# Tuning a minibinder against a bacterial restriction endonuclease

Our target is a bacterial restriction endonuclease.

Target sequence: MNDLNGKSIAEMLALHAAINEELRSRNVLRSANNPTGDLAEYLFCTAFGWEQEANSKKGFDAADSDGVRYQIKGRRLHRRNKSRQMSAIRSTDGFDILAGVLFNDDFCVIRAALIPASVVFERTSFVDYTKSHKFYLRDDVWDAPGVSDVTERLRAVEQA

Starting binder: QERELREALYRALAAEFGGVVSEEDLRRAVRMYFHFRRAGDYRSAIAQLLFYIRKFEEAKARQ

Predicted structure:
Amino acid sequence: MNDLNGKSIAEMLALHAAINEELRSRNVLRSANNPTGDLAEYLFCTAFGWEQEANSKKGFDAADSDGVRYQIKGRRLHRRNKSRQMSAIRSTDGFDILAGVLFNDDFCVIRAALIPASVVFERTSFVDYTKSHKFYLRDDVWDAPGVSDVTERLRAVEQA
Amino acid sequence: QERELREALYRALAAEFGGVVSEEDLRRAVRMYFHFRRAGDYRSAIAQLLFYIRKFEEAKARQ
């Protein structure tokens, strides 16, 4: 973030809006308030040619040509919160593969994986208060059978 | 040909579990087996099939 010194609050808000509109025009962002998740969906779907699902109630975010259903989750490792906890998973039956990506504070890809649902749910704990499964994208996930490291595939899209 | 193998696997699962789980659940098991088999990862293909069969057996036991 260079050149922010000396800008008024109004100028910063206008720049933020202009940046968001440009990212929307490039089909990177789809929501106003979830750039990490939107970037993750953009990177995975562009890298692998998946079709994005518009209906959020289906429990998956994209599907490939063979009908494999992907839930896509991105986590930005911020200096204030370096947790690898991915967003909540509502159902074990809603997707076939979790596509997970970790970003640094600058939205650069650190690591990414395609993780079968069976592996995900071996490693989750259920949280009764939220009625959802908690999953941490720890480094040992990449060692589990059936997990694919796709870090370089996503980096290639990010750098294009 | 893979299409014939897919249908054979589906029919085998449906014969045992067709009244217990949905057609969509049966198709999911077949889909995930061939997803890994197609990539040459036969260990993961078998593991996926066994994962879904266990879920189907659990559903059958509850009936």
């Amino acid at each position: 973030m260079n050149d922010l010194n000396g800008k008024s609050i109004a100028e910063m808000l206008a720049l933020h809006a202009a940046i968001n509109e440009e990212l929307r025009s490039r089909n990177v962002l789809r929501s106003a308030n979830n750039p990490t998740g939107d970037l993750a969906e953009y990177l995975f779907c562009t890298a692998f040619g998946w079709e994005q699902e518009a209906n959020s109630k289906k429990g998956f975010d994209a599907a490939d040509s063979d009908g494999v259903r992907y839930q896509i989750k991105g986590r930005r490792l911020h200096r204030r919160n370096k947790s690898r906890q991915m967003s909540a998973i509502r159902s074990t039956d809603g997707f076939d593969i979790l596509a997970g990506v970790l970003f640094n504070d600058d939205f650069c890809v650190i690591r990414a994986a395609l993780i079968p649902a069976s592996v995900v749910f071996e490693r989750t704990s259920f949280v009764d208060y939220t009625k959802s499964h908690k999953f941490y994208l720890r480094d040992d996930v990449w060692d589990a059978p059936g997990v694919s490291d796709v870090t370089e595939r996503l980096r290639a899209v990010e750098q294009a | 040909q893979e299409r014939e193998l897919r249908e054979a696997l589906y029919r085998a699962l449906a014969a045992e579990f067709g009244g217990v789980v949905s057609e969509e659940d049966l198709r999911r098991a077949v889909r995930m087996y061939f997803h890994f088999r197609r990539a040459g990862d036969y260990r993961s293909a078998i593991a996926q099939l066994l994962f879904y069969i266990r879920k189907f057996e659990e559903a059958k036991a509850r009936q």

Every structure and outcome we discuss is computed by a prediction model, and no binding has been measured.

## 1. F51W

We begin in the binder's third helix with F51W. The original phenylalanine rests against S118, in a target helix.

Predicted binding is stronger, so this becomes our working design. The tryptophan also lies against S118, and binder R38 now packs against target D66. The larger ring may cover the helix surface better.

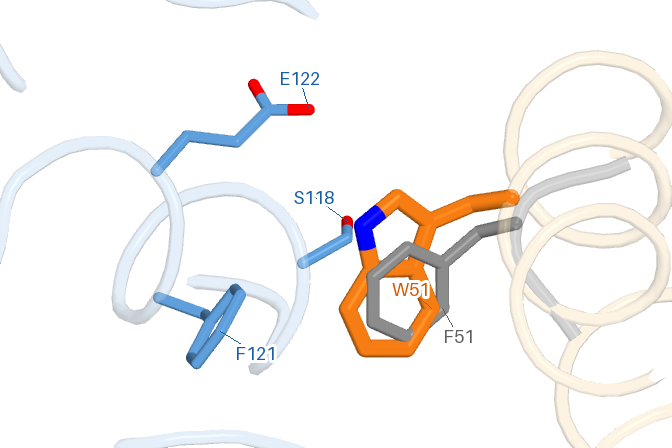
F51W beside target S118, F121 and E122, with the old side chain in gray, the new one in orange and target residues in blue. Throughout, dashed lines are the polar contacts of just the one model drawn; the text follows the consensus of the predictions, so the two can differ.

## 2. R28Y and R38K

Now we move to the second helix for R28Y and R38K. R28 forms salt bridges with target D93 and D96 and hydrogen bonds to the backbone of T92 and F95, close to the like-charged R69. R38 pairs with target D66.

The pair comes out far behind in the prediction, and we keep the working design. The model cannot place the binder reliably. Tyrosine gives up the charge and lysine has less reach, so either could be responsible.

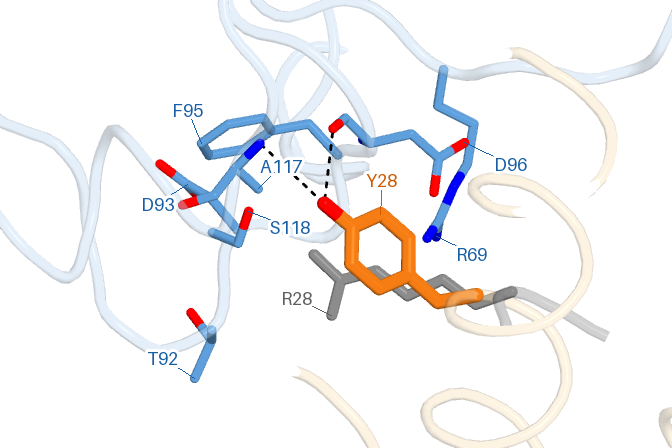
R28Y with target R69, T92, D93, F95 and D96.

## 3. R31F, M32F and F36V

This step combines R31F, M32F and F36V, all in helix 2. On the target, R31 lies against G67 and V68 and forms a salt bridge with D96, M32 touches D96 and I97, and F36 covers P116 and G146.

The combination is predicted to be very damaging and is dropped. No dependable binding position emerges. Losing a salt bridge while reshaping two hydrophobic contacts may be too much at once.

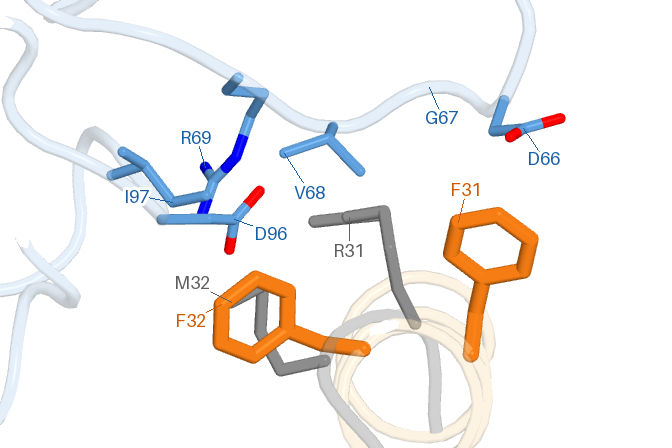
R31F and M32F near target G67, V68, R69, D96 and I97.

## 4. R28Q and A47Y

Next come R28Q and A47Y. R28 sits between the target's acidic loop residues and its positive R69, while A47, in helix 3, has no lasting contact with the target.

These changes are expected to help, and both join the working design. Q28 hydrogen bonds to target D96 and the backbone of F95, and binder R31 now leans on target R69 and D96. Y47 has no lasting contact either, and binder S44 loses its hydrogen bond to target G146. Glutamine plausibly keeps polar bonding while easing repulsion from R69, though we cannot separate the two changes.

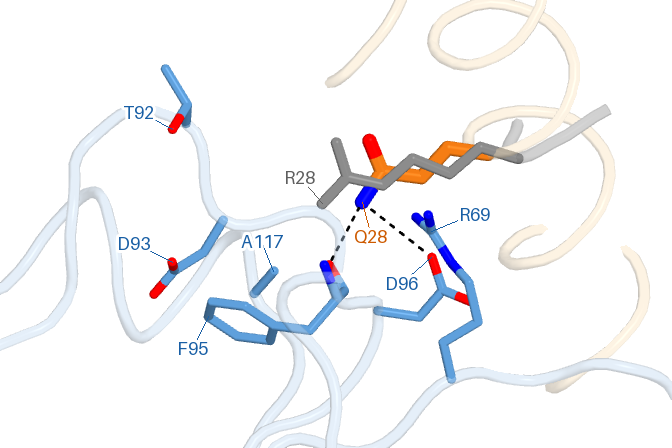
R28Q among target R69, T92, D93, F95 and D96.

## 5. R31E and W51R

Here we try R31E and W51R. R31 holds its salt bridge with target D96. In the current model, W51 spreads over target S118, F121 and E122 and hydrogen bonds to E122.

Predicted binding is much weaker, so neither change stays. The binder's placement is uncertain. A glutamate would probably repel D96, and an arginine is probably a poor substitute for a broad ring against F121.

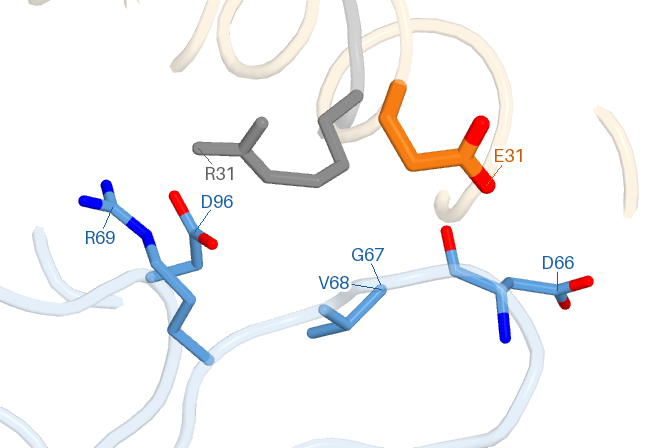
R31E near target D66, V68, R69 and D96.

## 6. Q28R, R31H and H35Q

This step makes Q28R, R31H and H35Q along helix 2. Q28 bonds to target F95 and D96, R31 also engages D96, and H35 rests on target V68 and I97.

The variant is predicted to bind far worse, and we set it aside. The binder shifts position: R28 takes over the bridge to D96, H31 lies against target D66, and Q35 only grazes V68. The salt bridges from binder E24 to target R69 and from binder R38 to D66 disappear. An arginine at 28 apparently does not make up for what is lost around it.

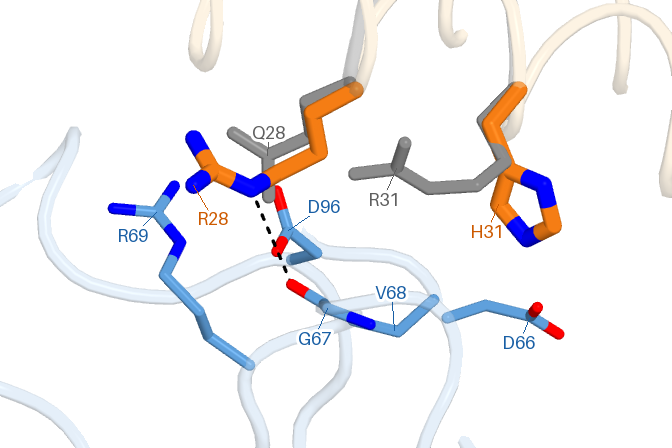
Q28R and R31H near target D66, G67, R69 and D96, with the old binder overlaid on the new pose.

## 7. Q28T, F36V and R38I

We turn to Q28T, F36V and R38I. These replace the glutamine bonded to target F95 and D96, the ring over target P116 and G146, and the arginine paired with target D66.

The prediction puts this variant far behind, leaving the working design as it is. The model finds no convincing way to dock it. Threonine and valine may be too short for the old contacts, and isoleucine cannot form a salt bridge.

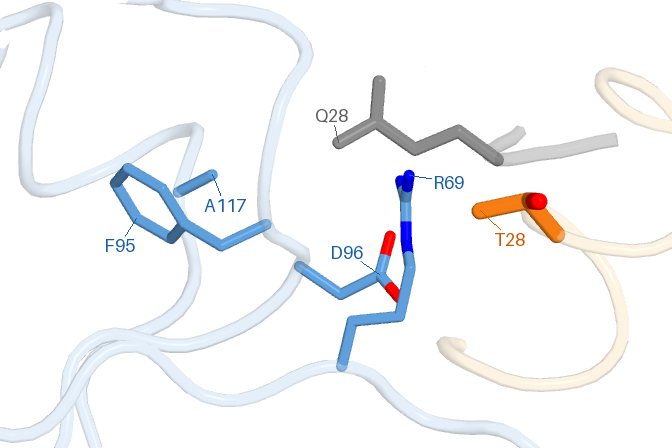
Q28T beside target R69, F95 and D96.

## 8. E24W and Q48M

Now consider E24W and Q48M. E24, in helix 2, forms a salt bridge with target R69. Q48, in helix 3, hydrogen bonds to target S118.

Together they are expected to hurt badly, and we discard them. W24 packs against R69, while binder R31 stops doing so. M48 merely brushes target D96, P116 and S118. Loose nonpolar contact seems a poor exchange for a charge pair and a hydrogen bond.

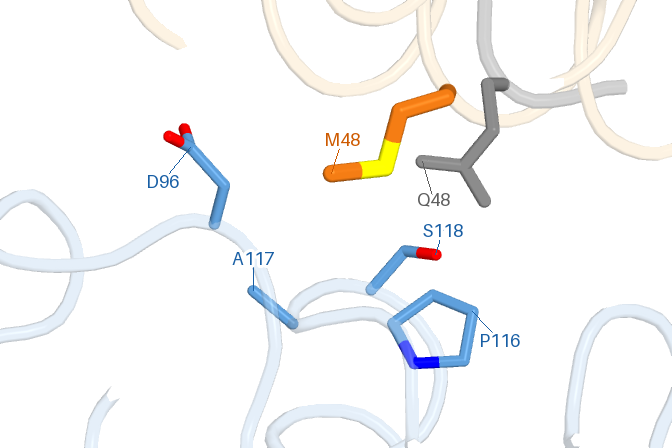
Q48M near target D96, P116, A117 and S118.

## 9. R31Y and Q48W

With R31Y and Q48W, aromatic rings replace the arginine paired with target D96 and the glutamine bonded to target S118.

Binding is much weaker in the prediction, so the working design stands. There is no trustworthy pose to inspect. The rings may crowd the interface as well as disrupt those polar interactions.

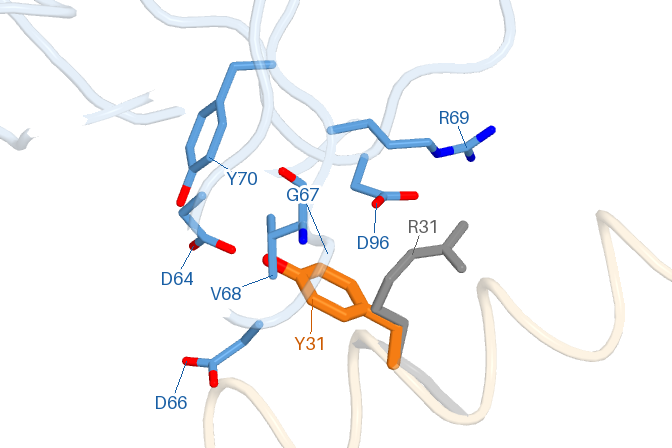
R31Y near target D66, V68, R69 and D96, with the variant overlaid on the earlier design's pose.

## 10. D25Q and F36Y

Our next changes are D25Q and F36Y, both in helix 2. D25 has no persistent target contact, and F36 lies on target P116 and G146.

The pair is predicted to be advantageous, and we carry both forward. Y36 rests on G146 and hydrogen bonds to its backbone, while Q25 lightly touches target D93. Binder Q28 loses its hydrogen bond to target D96, and R31 comes off target V68. The gain could reflect the new bond, the removal of a negative charge near an acidic loop, or both.

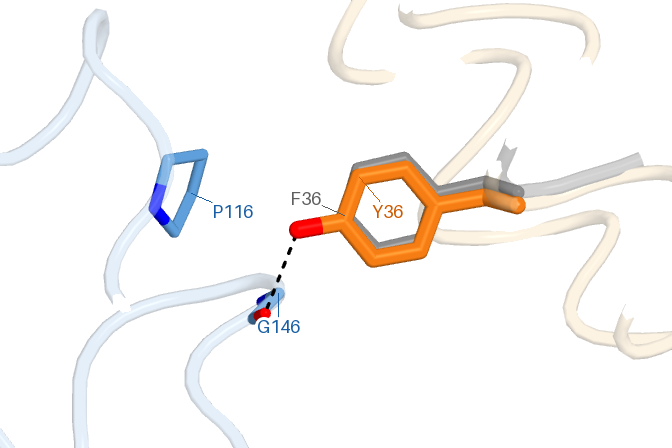
F36Y beside target P116 and G146.

## 11. M32V, H35W and Y36I

Staying in helix 2, we make M32V, H35W and Y36I. M32 touches target D96, I97 and P116, H35 lies on target V68 and I97, and Y36 bonds to target G146.

This variant comes out ahead in the prediction and becomes the working design. W35 spans target V68, I97, L114 and P116 and hydrogen bonds to Y70. V32 touches only D96, and I36 covers P116 and G146. In helix 3, S44 and Q48 gain hydrogen bonds to the backbone of target G146 and P145, respectively, although binder R54 loses a salt bridge with target E122.

Tryptophan suits this patch, offering a wide nonpolar face and a hydrogen bond donor. Its smaller neighbours may make room for it, but the credit belongs to the set.

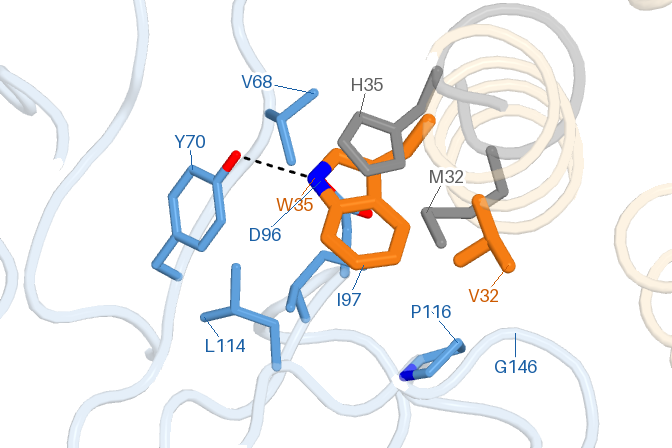
H35W and M32V with target V68, Y70, D96, I97, L114 and P116.

## 12. I36V and S44H

We now test I36V and S44H. I36 covers target P116 and G146, and S44 sits against target P145 while bonding to the backbone of G146.

The result is predicted to bind worse, so we retain I36 and S44. H44 preserves the hydrogen bond and touches both P145 and G146. V36, however, no longer reaches P116, and binder W51 comes away from target F121. Looser packing is a plausible explanation.

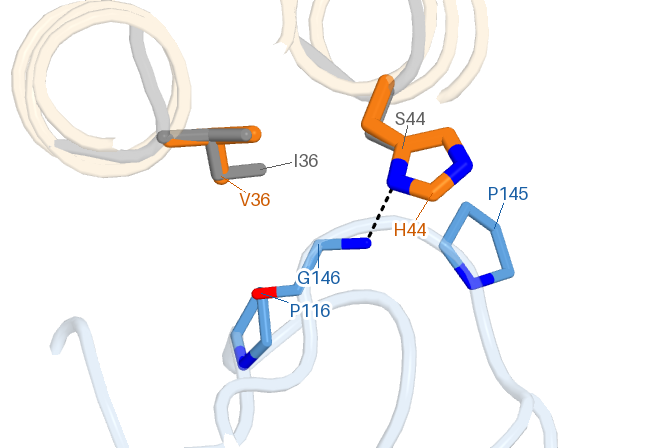
S44H and I36V near target P116, P145 and G146.

## 13. S44F, W51Y and Y52N

S44F, W51Y and Y52N all fall in helix 3. S44 bonds to the target's G146 backbone, W51 covers target S118, F121 and E122, and Y52 also touches S118.

The prediction shows a large loss, and the changes go no further. F44 contacts target V119, P145 and G146 but cannot make serine's side-chain hydrogen bond. Neither Y51 nor N52 keeps a stable contact, and binder Y47 leaves target P145. Helix 3 seems to lose much of its hold, perhaps propped away by the bulkier F44.

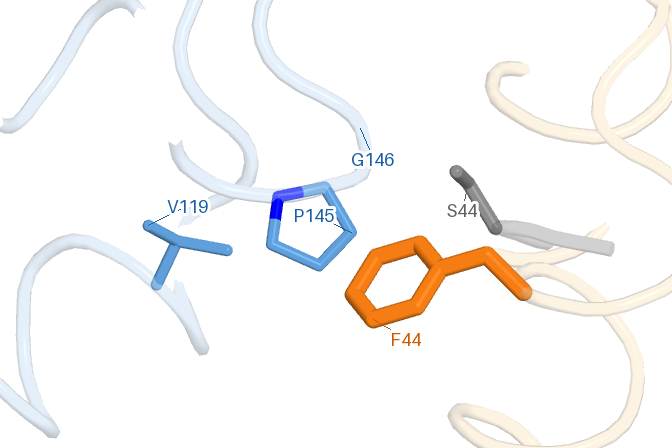
S44F against target V119, P145 and G146.

## 14. I36M and Y47H

Here the changes are I36M and Y47H. I36 lies on target P116 and G146, and Y47 by this point rests against target P145.

These are expected to hurt substantially, and the working design is unchanged. M36 touches only P116, and H47 has no consistent target contact. The hydrogen bonds from binder S44 and Q48 to the target backbone also vanish. Isoleucine and tyrosine may together help seat the P145–G146 loop.

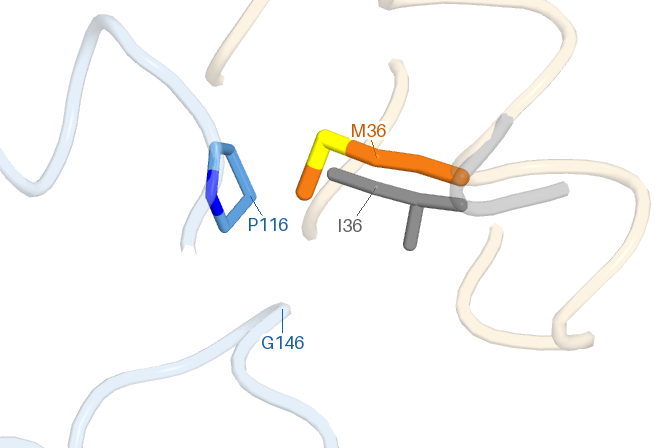
I36M near target P116 and G146.

## 15. R31P, R38K and Y47F

This step brings R31P, R38K and Y47F. The two arginines pair with target D96 and D66, respectively, and Y47 touches target P145.

Predicted binding falls sharply, so we reject the set. The model gives no reliable placement. Proline removes a salt bridge and probably distorts helix 2, which makes the two milder changes hard to judge.

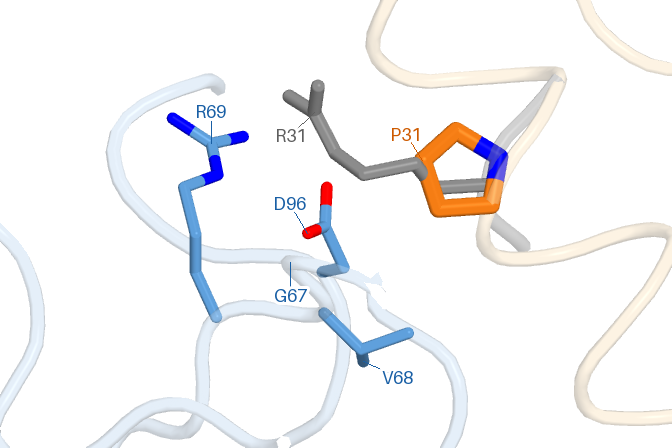
R31P near target G67, V68, R69 and D96, with the variant overlaid on the earlier design's pose.

## 16. R31L and R38P

Now we take R31L and R38P, replacing the same arginines that pair with target D96 and D66.

This is predicted to be severely damaging, and we keep both arginines. The complex has no well-defined pose. Neither replacement can pair with an aspartate, and proline may also disturb the helix.

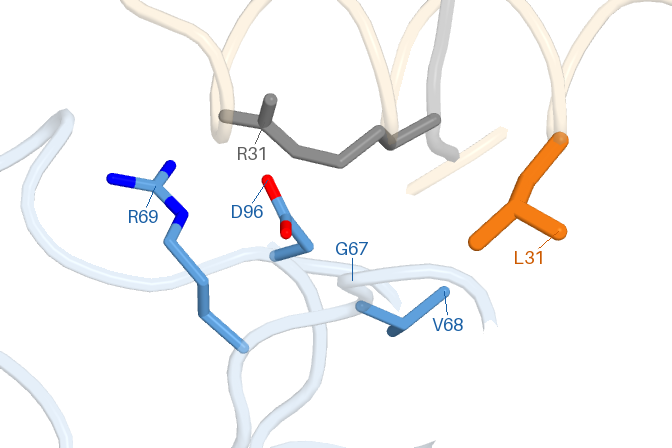
R31L near target G67, V68, R69 and D96, with the variant overlaid on the earlier design's pose.

## What this target wants

The best design is the one from step 11. Relative to the start it carries D25Q, R28Q, M32V, H35W, F36I, A47Y and F51W. It is predicted to bind far better than the starting binder, and the model is confident in its interface.

Final binder: QERELREALYRALAAEFGGVVSEEQLRQAVRVYFWIRRAGDYRSAIYQLLWYIRKFEEAKARQ

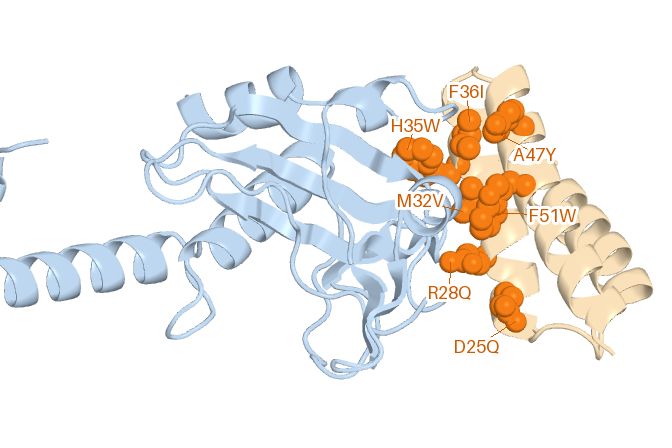
The whole final complex, with the target in pale blue, the binder in pale orange and the side chains that differ from the start as orange spheres.

Since only F51W was tested alone, most of our lessons are inferences from combinations.

On helix 2, the predictions favor a hydrophobic centre flanked by charge pairs. Tryptophan at 35 covers target V68, I97, L114 and P116 and bonds to Y70, with a compact valine at 32 and isoleucine at 36 alongside. Arginines at 31 and 38 pair with target D96 and D66, and glutamate at 24 pairs with R69. Neutral glutamines at 25 and 28 suit the target loop from T92 to D96.

On helix 3, they favor a small serine at 44 and glutamine at 48, bonding to the target's P145–G146 backbone, with Q48 also reaching S118. Tyrosine at 47 rests on P145, while tryptophan at 51 and tyrosine at 52 lie along the target helix around S118.

Above all, the predictions argue against replacing R31 or R38: every variant that did so came out far behind, even with lysine at 38. They also disfavor combinations that put proline in helix 2, rings at 44, nonpolar side chains at 24 or 48, valine or methionine at 36, or a smaller ring at 51.